The starting design is an antibody Fv whose heavy and light chains sit across the helices and loops of a DUF3658 domain-containing protein from Pseudomonadota. No experimental measurements are involved: all structures and binding effects are computational predictions.

Target: MSSTDALDNFILDAVDSSWQKVAMVVAKAITDQGLEFPKSEDDAEFVASRIRLLVQAGHLEAAGDVSNWRFSEIRRAAISAGAA

Starting design: VH: EVQLQESGPSLVKPSQTLSLTCSVTGDSITDNILSWIRKFPGNKLEYMGYILNERLIFYHPSLKSRISITRDTSKNQHYLQLSSVTTEDTATYYCANEDDGYWGEGTLVTVSA VL: DIVLTQSPATLSVTPGDSVSLSCRASQSVSRYLHWYQQKSHESPRLLIKYASELQSGIPSRFSGSGSGTDFTLSINSVETEDFGMYFCQQLSSDLITFGGGTKLEIK

The two are predicted to dock like this:
């Protein structure tokens, strides 16, 4: 499992169906001793970038513009509704 | 129920450092985003910053050179320091819990010679 | 800075009246707008998140609407406990700012 895959899994495991602060998920990730981050980047901004990608990919839902991650919220995206 | 109480001096001289404490009961501060807001005479509010933990702290850009927000999880407290104060820093200072949207009662700090 | 302009500055009503309070942003804040209440001698508290999401424990007579630049807090059938100050807060990608407030007072 790549270090990027490990971080993405950490994010997905930390986020449930309830709205929660992006900044709190970032804070938890950057203080986790088992995660590795690129040396050339700010750790918090790197985590925030993965969260944006997970929102773009449809795994997470954002309350507002996730580019303002210090003040925005996320939750697990709803799986499509069943057959109507 | 989460409760927040600000404490500290009510009078500070210009050029000194303002130091305030927020004491939190009813929940652990490690599980919450705690912020500082101030209300100037005339009812104008200014968001000063927040702390999640020692590696993730936000400061208002206009205050960044003078502000420090820290915490002590063993005491369930977080702290505001604002250095080099002037009379324009006279305000009522609040701490707040971002998750619940409750603020403390506020403490008036007057900066005067 | 994004300026939030609240109107009216003061609104005098009789208990049982329904009211609307306005918050207008100088530029779009999308849905990143919260509403707070502060009663006399009490701490401020959050009523509405993200323009329209009622905070847990807040009575359903409160509601919020709007997006972009124009936002409304509505109180259906004002109760005596509702009198006090109401202010809006925006949380867009710019600096967090607050409105000047609307005082809701008994007529």
């Amino acid at each position: 499992m790549s270090s990027t895959d490990a971080l993405d899994n950490f994010i997905l495991d930390a986020v449930d169906s309830s709205w929660q602060k992006v900044a709190m998920v970032v804070a938890k990730a950057i203080t986790d001793q088992g995660l590795e981050f690129p040396k050339s980047e700010d750790d918090a901004e790197f985590v925030a970038s993965r969260i944006r990608l997970l929102v773009q990919a449809g795994h997470l839902e954002a309350a507002g513009d996730v580019s303002n991650w210090r003040f925005s919220e996320i939750r697990r995206a709803a799986i499509s509704a069943g057959a109507a | 129920e989460v409760q927040l109480q600000e404490s500290g001096p009510s009078l500070v001289k210009p050029s000194q450092t303002l130091s305030l404490t927020c004491s939190v009961t009813g929940d652990s501060i490690t599980d919450n985003i705690l912020s500082w807001i101030r209300k100037f005479p005339g009812n104008k509010l200014e968001y000063m910053g927040y702390i999640l933990n020692e590696r993730l702290i936000f400061y208002h850009p206009s205050l960044k050179s003078r502000i420090s927000i820290t915490r002590d999880t063993s005491k369930n407290q977080h702290y505001l320091q604002l250095s080099s104060v002037t009379t324009e820093d006279t305000a009522t200072y609040y701490c707040a819990n971002e998750d619940d949207g409750y603020w403390g009662e506020g403490t008036l700090v007057t900066v005067s010679a | 800075d994004i300026v939030l302009t609240q109107s009216p500055a003061t609104l005098s009503v009789t208990p049982g009246d329904s009211v609307s309070l306005s918050c207008r942003a100088s530029q779009s804040v999308s849905r990143y707008l919260h509403w707070y209440q502060q009663k006399s001698h009490e701490s401020p508290r959050l009523l509405i998140k993200y323009a329209s999401e009622l905070q847990s424990g807040i009575p359903s007579r409160f509601s919020g609407s709007g997006s972009g630049t124009d936002f409304t807090l509505s109180i259906n059938s004002v109760e005596t406990e509702d009198f006090g100050m109401y202010f809006c807060q925006q949380l867009s990608s710019d600096l967090i700012t607050f409105g000047g407030g609307t005082k809701l007072e008994i007529k």

Numbering is sequential along each chain, and binder residues are marked heavy or light. Heavy CDR-H2 lies against the target's helical stretch from A23 to T31. Light CDR-L1 and CDR-L2 meet target A63 to D65 and E73, and both chains gather around target F71. Each mutant is compared with the baseline, the best design up to that point.

With heavy R55G, predicted affinity decreases. The arginine packs on target I30 and T31, hydrogen-bonds to the I30 backbone and forms a salt bridge with D43. Glycine has neither reach nor charge, a likely reason why this mutant cannot be placed reliably on the target.

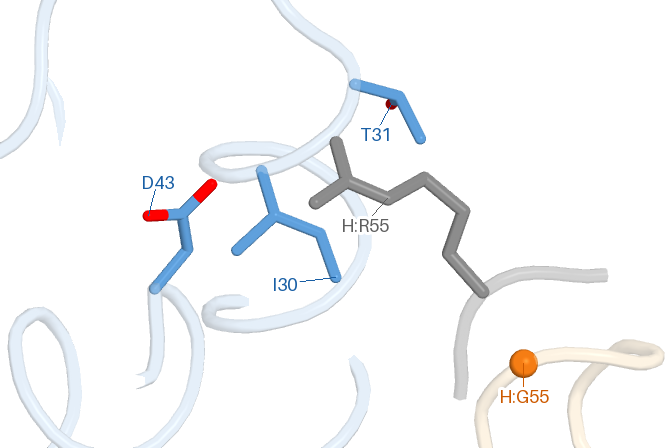
Heavy R55G near target I30, T31 and D43, with the old side chain gray, the new one orange and target residues blue. Each close-up shows one of several predicted models, with close polar atoms joined by dashes; the text counts only contacts that most of the models share.

Carrying light Y32K, E53D and S92E, the binder is expected to attach about as firmly. The lysine keeps the tyrosine's packing on target G64 and D65 but loses A63 and the hydrogen bond to G64. Light D53 drops a faint contact with target W19, while light E92 bonds through its backbone to target N68. Losses and gains may cancel.

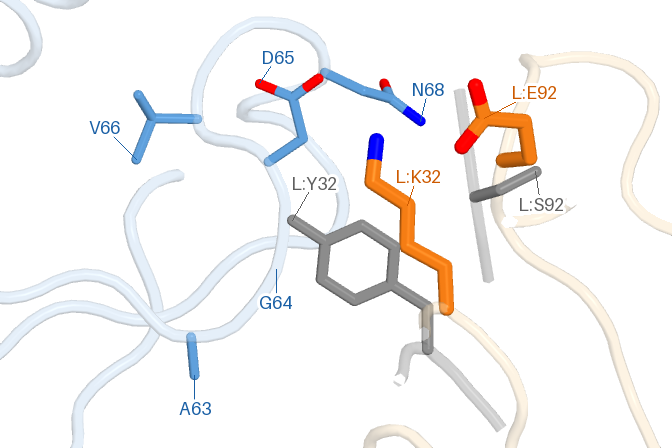
Light Y32K and S92E beside target A63 to V66 and N68.

Light S92V leaves modelled target engagement comparable to the baseline. Serine and valine both just graze target N68, so the hydroxyl seems dispensable.

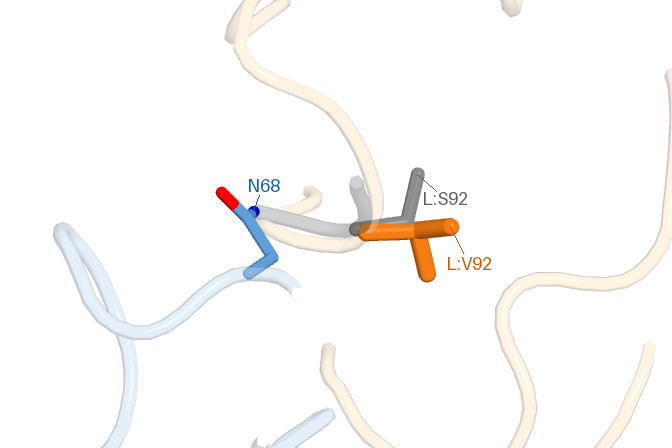
Light S92V beside target N68.

The light S92Y and S93T replacements are predicted to be neutral for binding. The tyrosine makes a backbone hydrogen bond to target N68, which needs no particular side chain, and the threonine stays as peripheral as the serine. Elsewhere, heavy L56 loses target A23.

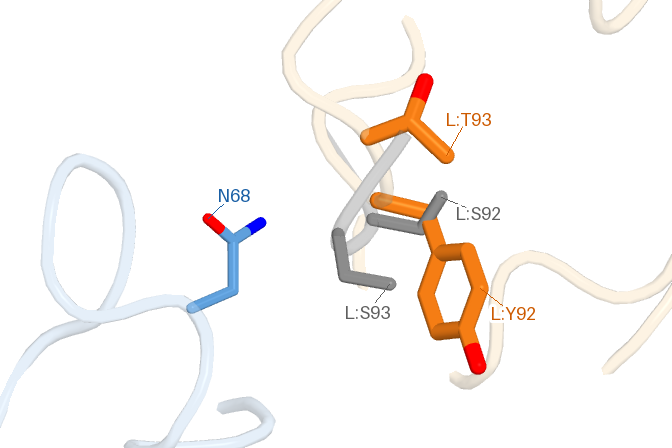
Light S92Y and S93T beside target N68.

With heavy D31T, computed affinity roughly matches the baseline. Either side chain only brushes target M24, so little appears to be at stake in this pose.

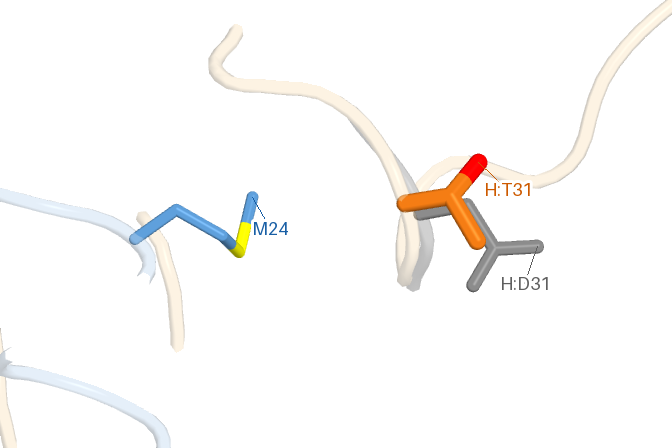
Heavy D31T beside target M24.

Carrying heavy R55I, the binder is predicted to attach less firmly. No dependable pose emerges. Isoleucine offers a packing surface but cannot reproduce the salt bridge to target D43 or a side-chain bond to the I30 backbone. Together with the glycine mutant, this suggests that the site needs arginine's length and polar tip.

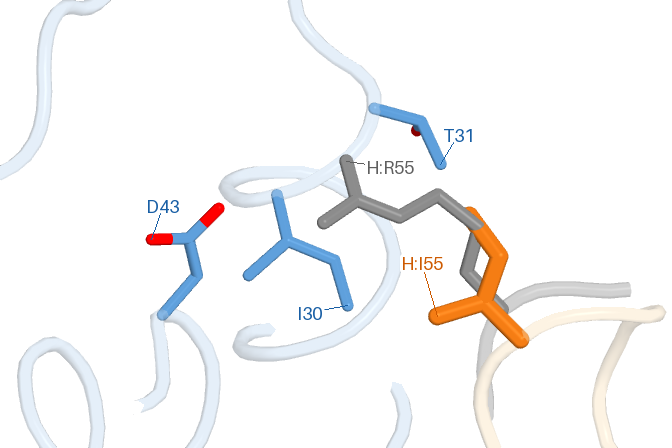
Heavy R55I near target I30, T31 and D43.

Heavy I33V, heavy F58L and light R31N together improve modelled engagement. The valine keeps the isoleucine's contacts with target K21 and M24. The leucine retains target F71 and adds R70, while light position 31 has no stable contact before or after. Heavy D31 also comes to pack on target K28. Smaller hydrophobic side chains may let the heavy chain settle better, though no single replacement can be credited. This mutant becomes the baseline.

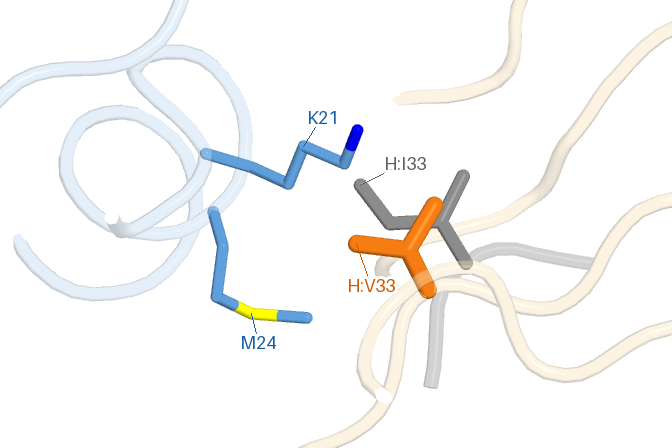
Heavy I33V beside target K21 and M24.

The heavy N53R and light Y32W replacements are predicted to hurt binding. In the baseline, the asparagine hydrogen-bonds to the backbone of target A27 and the tyrosine rests on target A63 and G64. Both new side chains are larger and could crowd these sites, but the mutant's placement is too uncertain to tell.

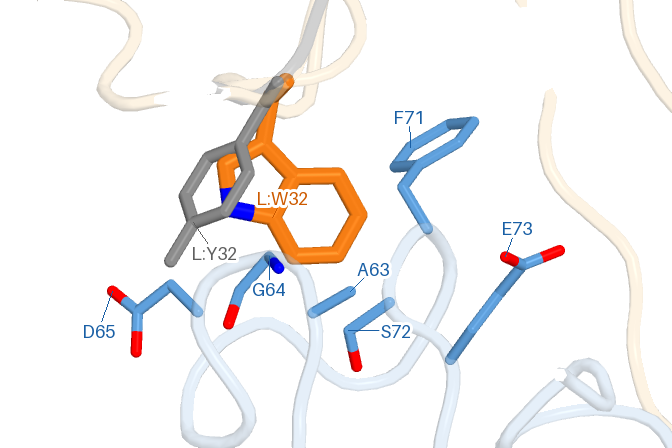
Light Y32W near target A63 to D65 and F71 to E73, with the mutant laid onto the earlier pose.

With heavy L56I, heavy D99G and light Y50D, predicted affinity falls sharply. The model finds no convincing pose. The leucine normally fits among target A23, V26, A27 and W69, where isoleucine branches differently, and heavy D99 only skims target K21. The tyrosine covers target W19, A63 and E73 and hydrogen-bonds to E73, which an aspartate might repel. Any of these replacements could contribute.

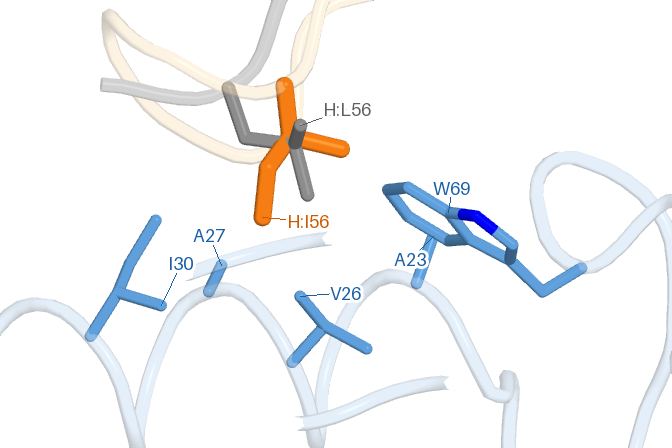
Heavy L56I near target A23, V26, A27, I30 and W69, with the mutant laid onto the earlier pose.

Carrying light Y32F, Y50N and L91Q, the binder is expected to hold about equally well. The phenylalanine keeps target G64 but loses A63, and the asparagine gives up the contacts of light Y50. The glutamine packs on target F71 and bonds to its backbone, where leucine hardly reached, perhaps compensating. Heavy L56 again loses target A23.

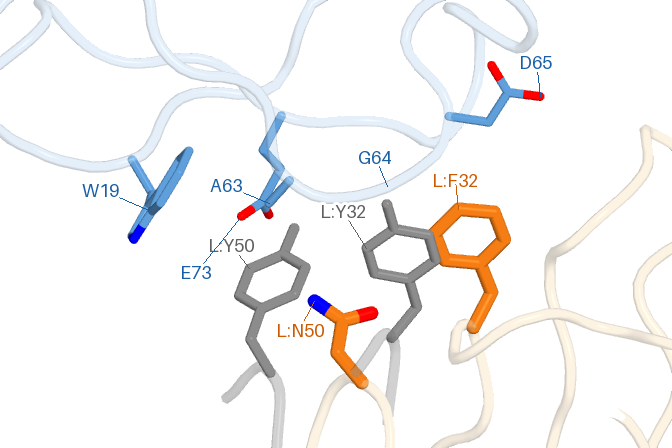
Light Y32F and Y50N near target W19, A63 to D65 and E73.

Light Y32F with light E53M greatly improves modelled engagement. The phenylalanine trades target A63 for D65, N68 and F71 while keeping G64. The methionine gives up glutamate's hydrogen bond to target W19 but packs on both W19 and A63, plausibly a better match for that nonpolar patch.

Other contacts shift too. Light Y50 reaches target F71, heavy E98 bonds through its backbone to target K21, heavy L56 exchanges target A23 for I30, and heavy Y50 loses its bond to target R70. Since light Y32F also appears in the preceding neutral mutant, context seems to matter, and neither replacement is tested alone. The pair is carried into a new baseline.

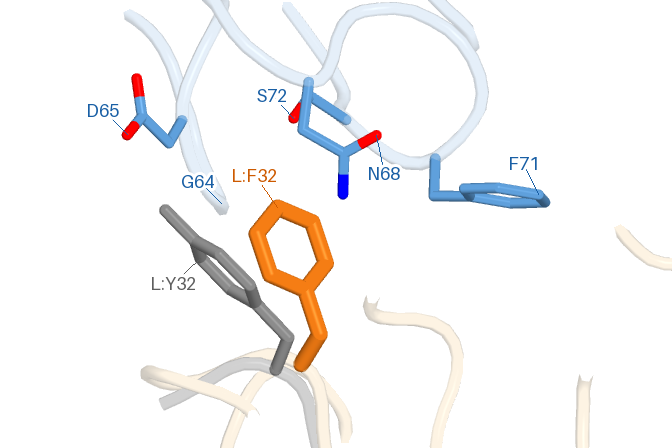
Light Y32F near target G64, D65, N68, F71 and S72, with the old binder laid onto the new pose.

The heavy L56I, heavy D99V and light I96A replacements are predicted to hurt binding severely. No reliable pose remains. Alanine probably cannot cover target F71 as light I96 does, and isoleucine may misfit the heavy L56 site among target V26, A27, I30 and W69. Both mutants with heavy L56I also replace heavy D99, however, so the two effects cannot be separated.

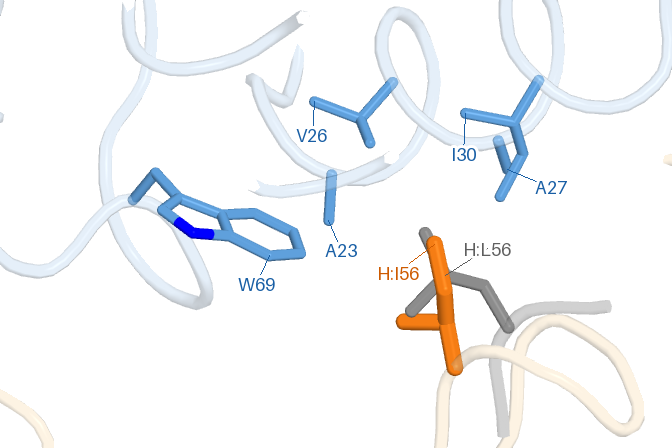
Heavy L56I near target A23, V26, A27, I30 and W69.

With heavy E98F, computed affinity drops steeply. The backbone hydrogen bond to target K21 fades to a glancing contact, heavy D99 ends up near the like-charged target E73, and heavy D31 stops packing on target K28. A bulky ring in place of the acid probably displaces CDR-H3, showing how a backbone contact can still depend on the side chain.

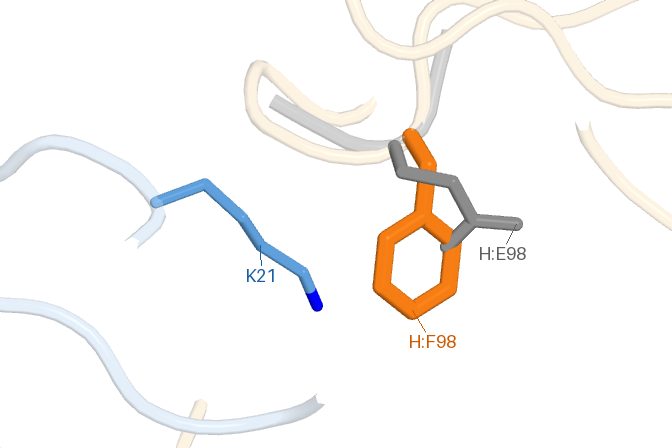
Heavy E98F beside target K21.

Carrying light S92A, the binder is predicted to attach with much the same firmness. Alanine, like serine, scarcely meets target N68, and a new backbone bond from light L91 to that residue brings no clear benefit.

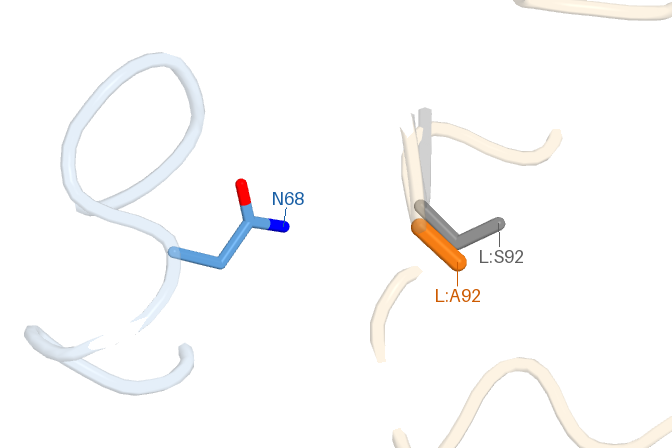
Light S92A beside target N68.

Heavy D31E leaves expected engagement comparable to the baseline. The longer acid preserves the salt bridge with target K28, though it loses the aspartate's packing there.

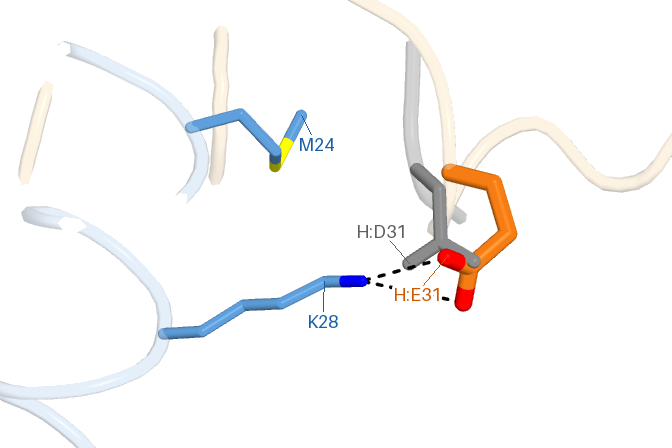
Heavy D31E near target M24 and K28.

The heavy L52V replacement is predicted to help binding. Valine touches the same target residues as leucine, A23, M24 and A27, so the gain may come from letting its neighbors settle. Heavy Y50 recovers its bond to the backbone of target R70, heavy L58 packs on R70, and heavy L56 returns from target I30 to A23. Heavy D31 loses packing on target K28 but keeps the salt bridge. This replacement is kept.

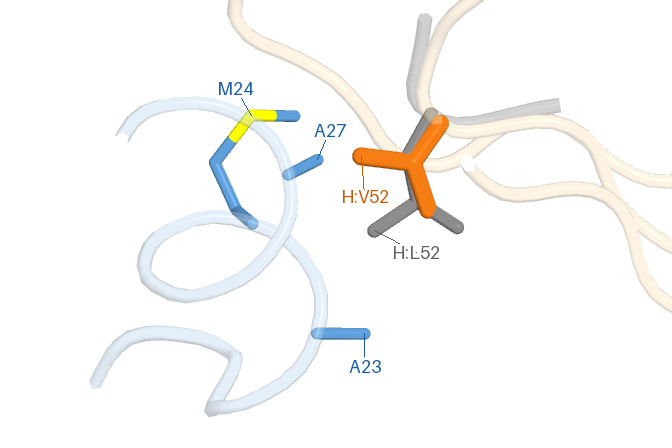
Heavy L52V against target A23, M24 and A27.

The best design overall thus carries heavy I33V, L52V and F58L with light R31N, Y32F and E53M. Its interface is modelled with confidence, and its predicted binding is far better than that of the start.

Final design: VH: EVQLQESGPSLVKPSQTLSLTCSVTGDSITDNVLSWIRKFPGNKLEYMGYIVNERLILYHPSLKSRISITRDTSKNQHYLQLSSVTTEDTATYYCANEDDGYWGEGTLVTVSA VL: DIVLTQSPATLSVTPGDSVSLSCRASQSVSNFLHWYQQKSHESPRLLIKYASMLQSGIPSRFSGSGSGTDFTLSINSVETEDFGMYFCQQLSSDLITFGGGTKLEIK

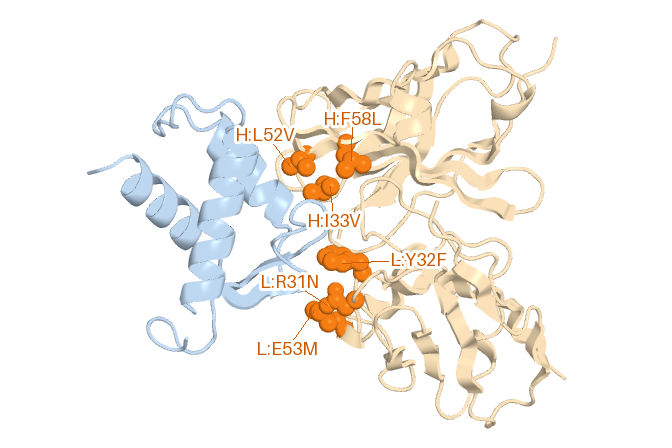
The final complex, with the target pale blue, the binder pale orange and side chains that differ from the start as orange spheres.

For this target, the predictions favor compact hydrophobic side chains against the helix: valine at heavy 52 and, with less direct evidence, valine at heavy 33 and leucine at heavy 56. They favor arginine at heavy 55, reaching target I30 and D43, and glutamate over phenylalanine at heavy 98, beside target K21. Target F71 is best served by a largely nonpolar surround of heavy Y50 and L58 with light F32, Y50, L91 and I96, while light M53 covers target W19 and A63. Light 92 tolerates varied side chains, and either acid at heavy 31 can pair with target K28.

The clearest things to avoid are stripping heavy 55 of its long, charged side chain and putting a bulky ring at heavy 98. The predictions also caution against enlarging heavy 53 and light 32 together, and against combining heavy L56I with loss of heavy D99 and either light Y50D or light I96A.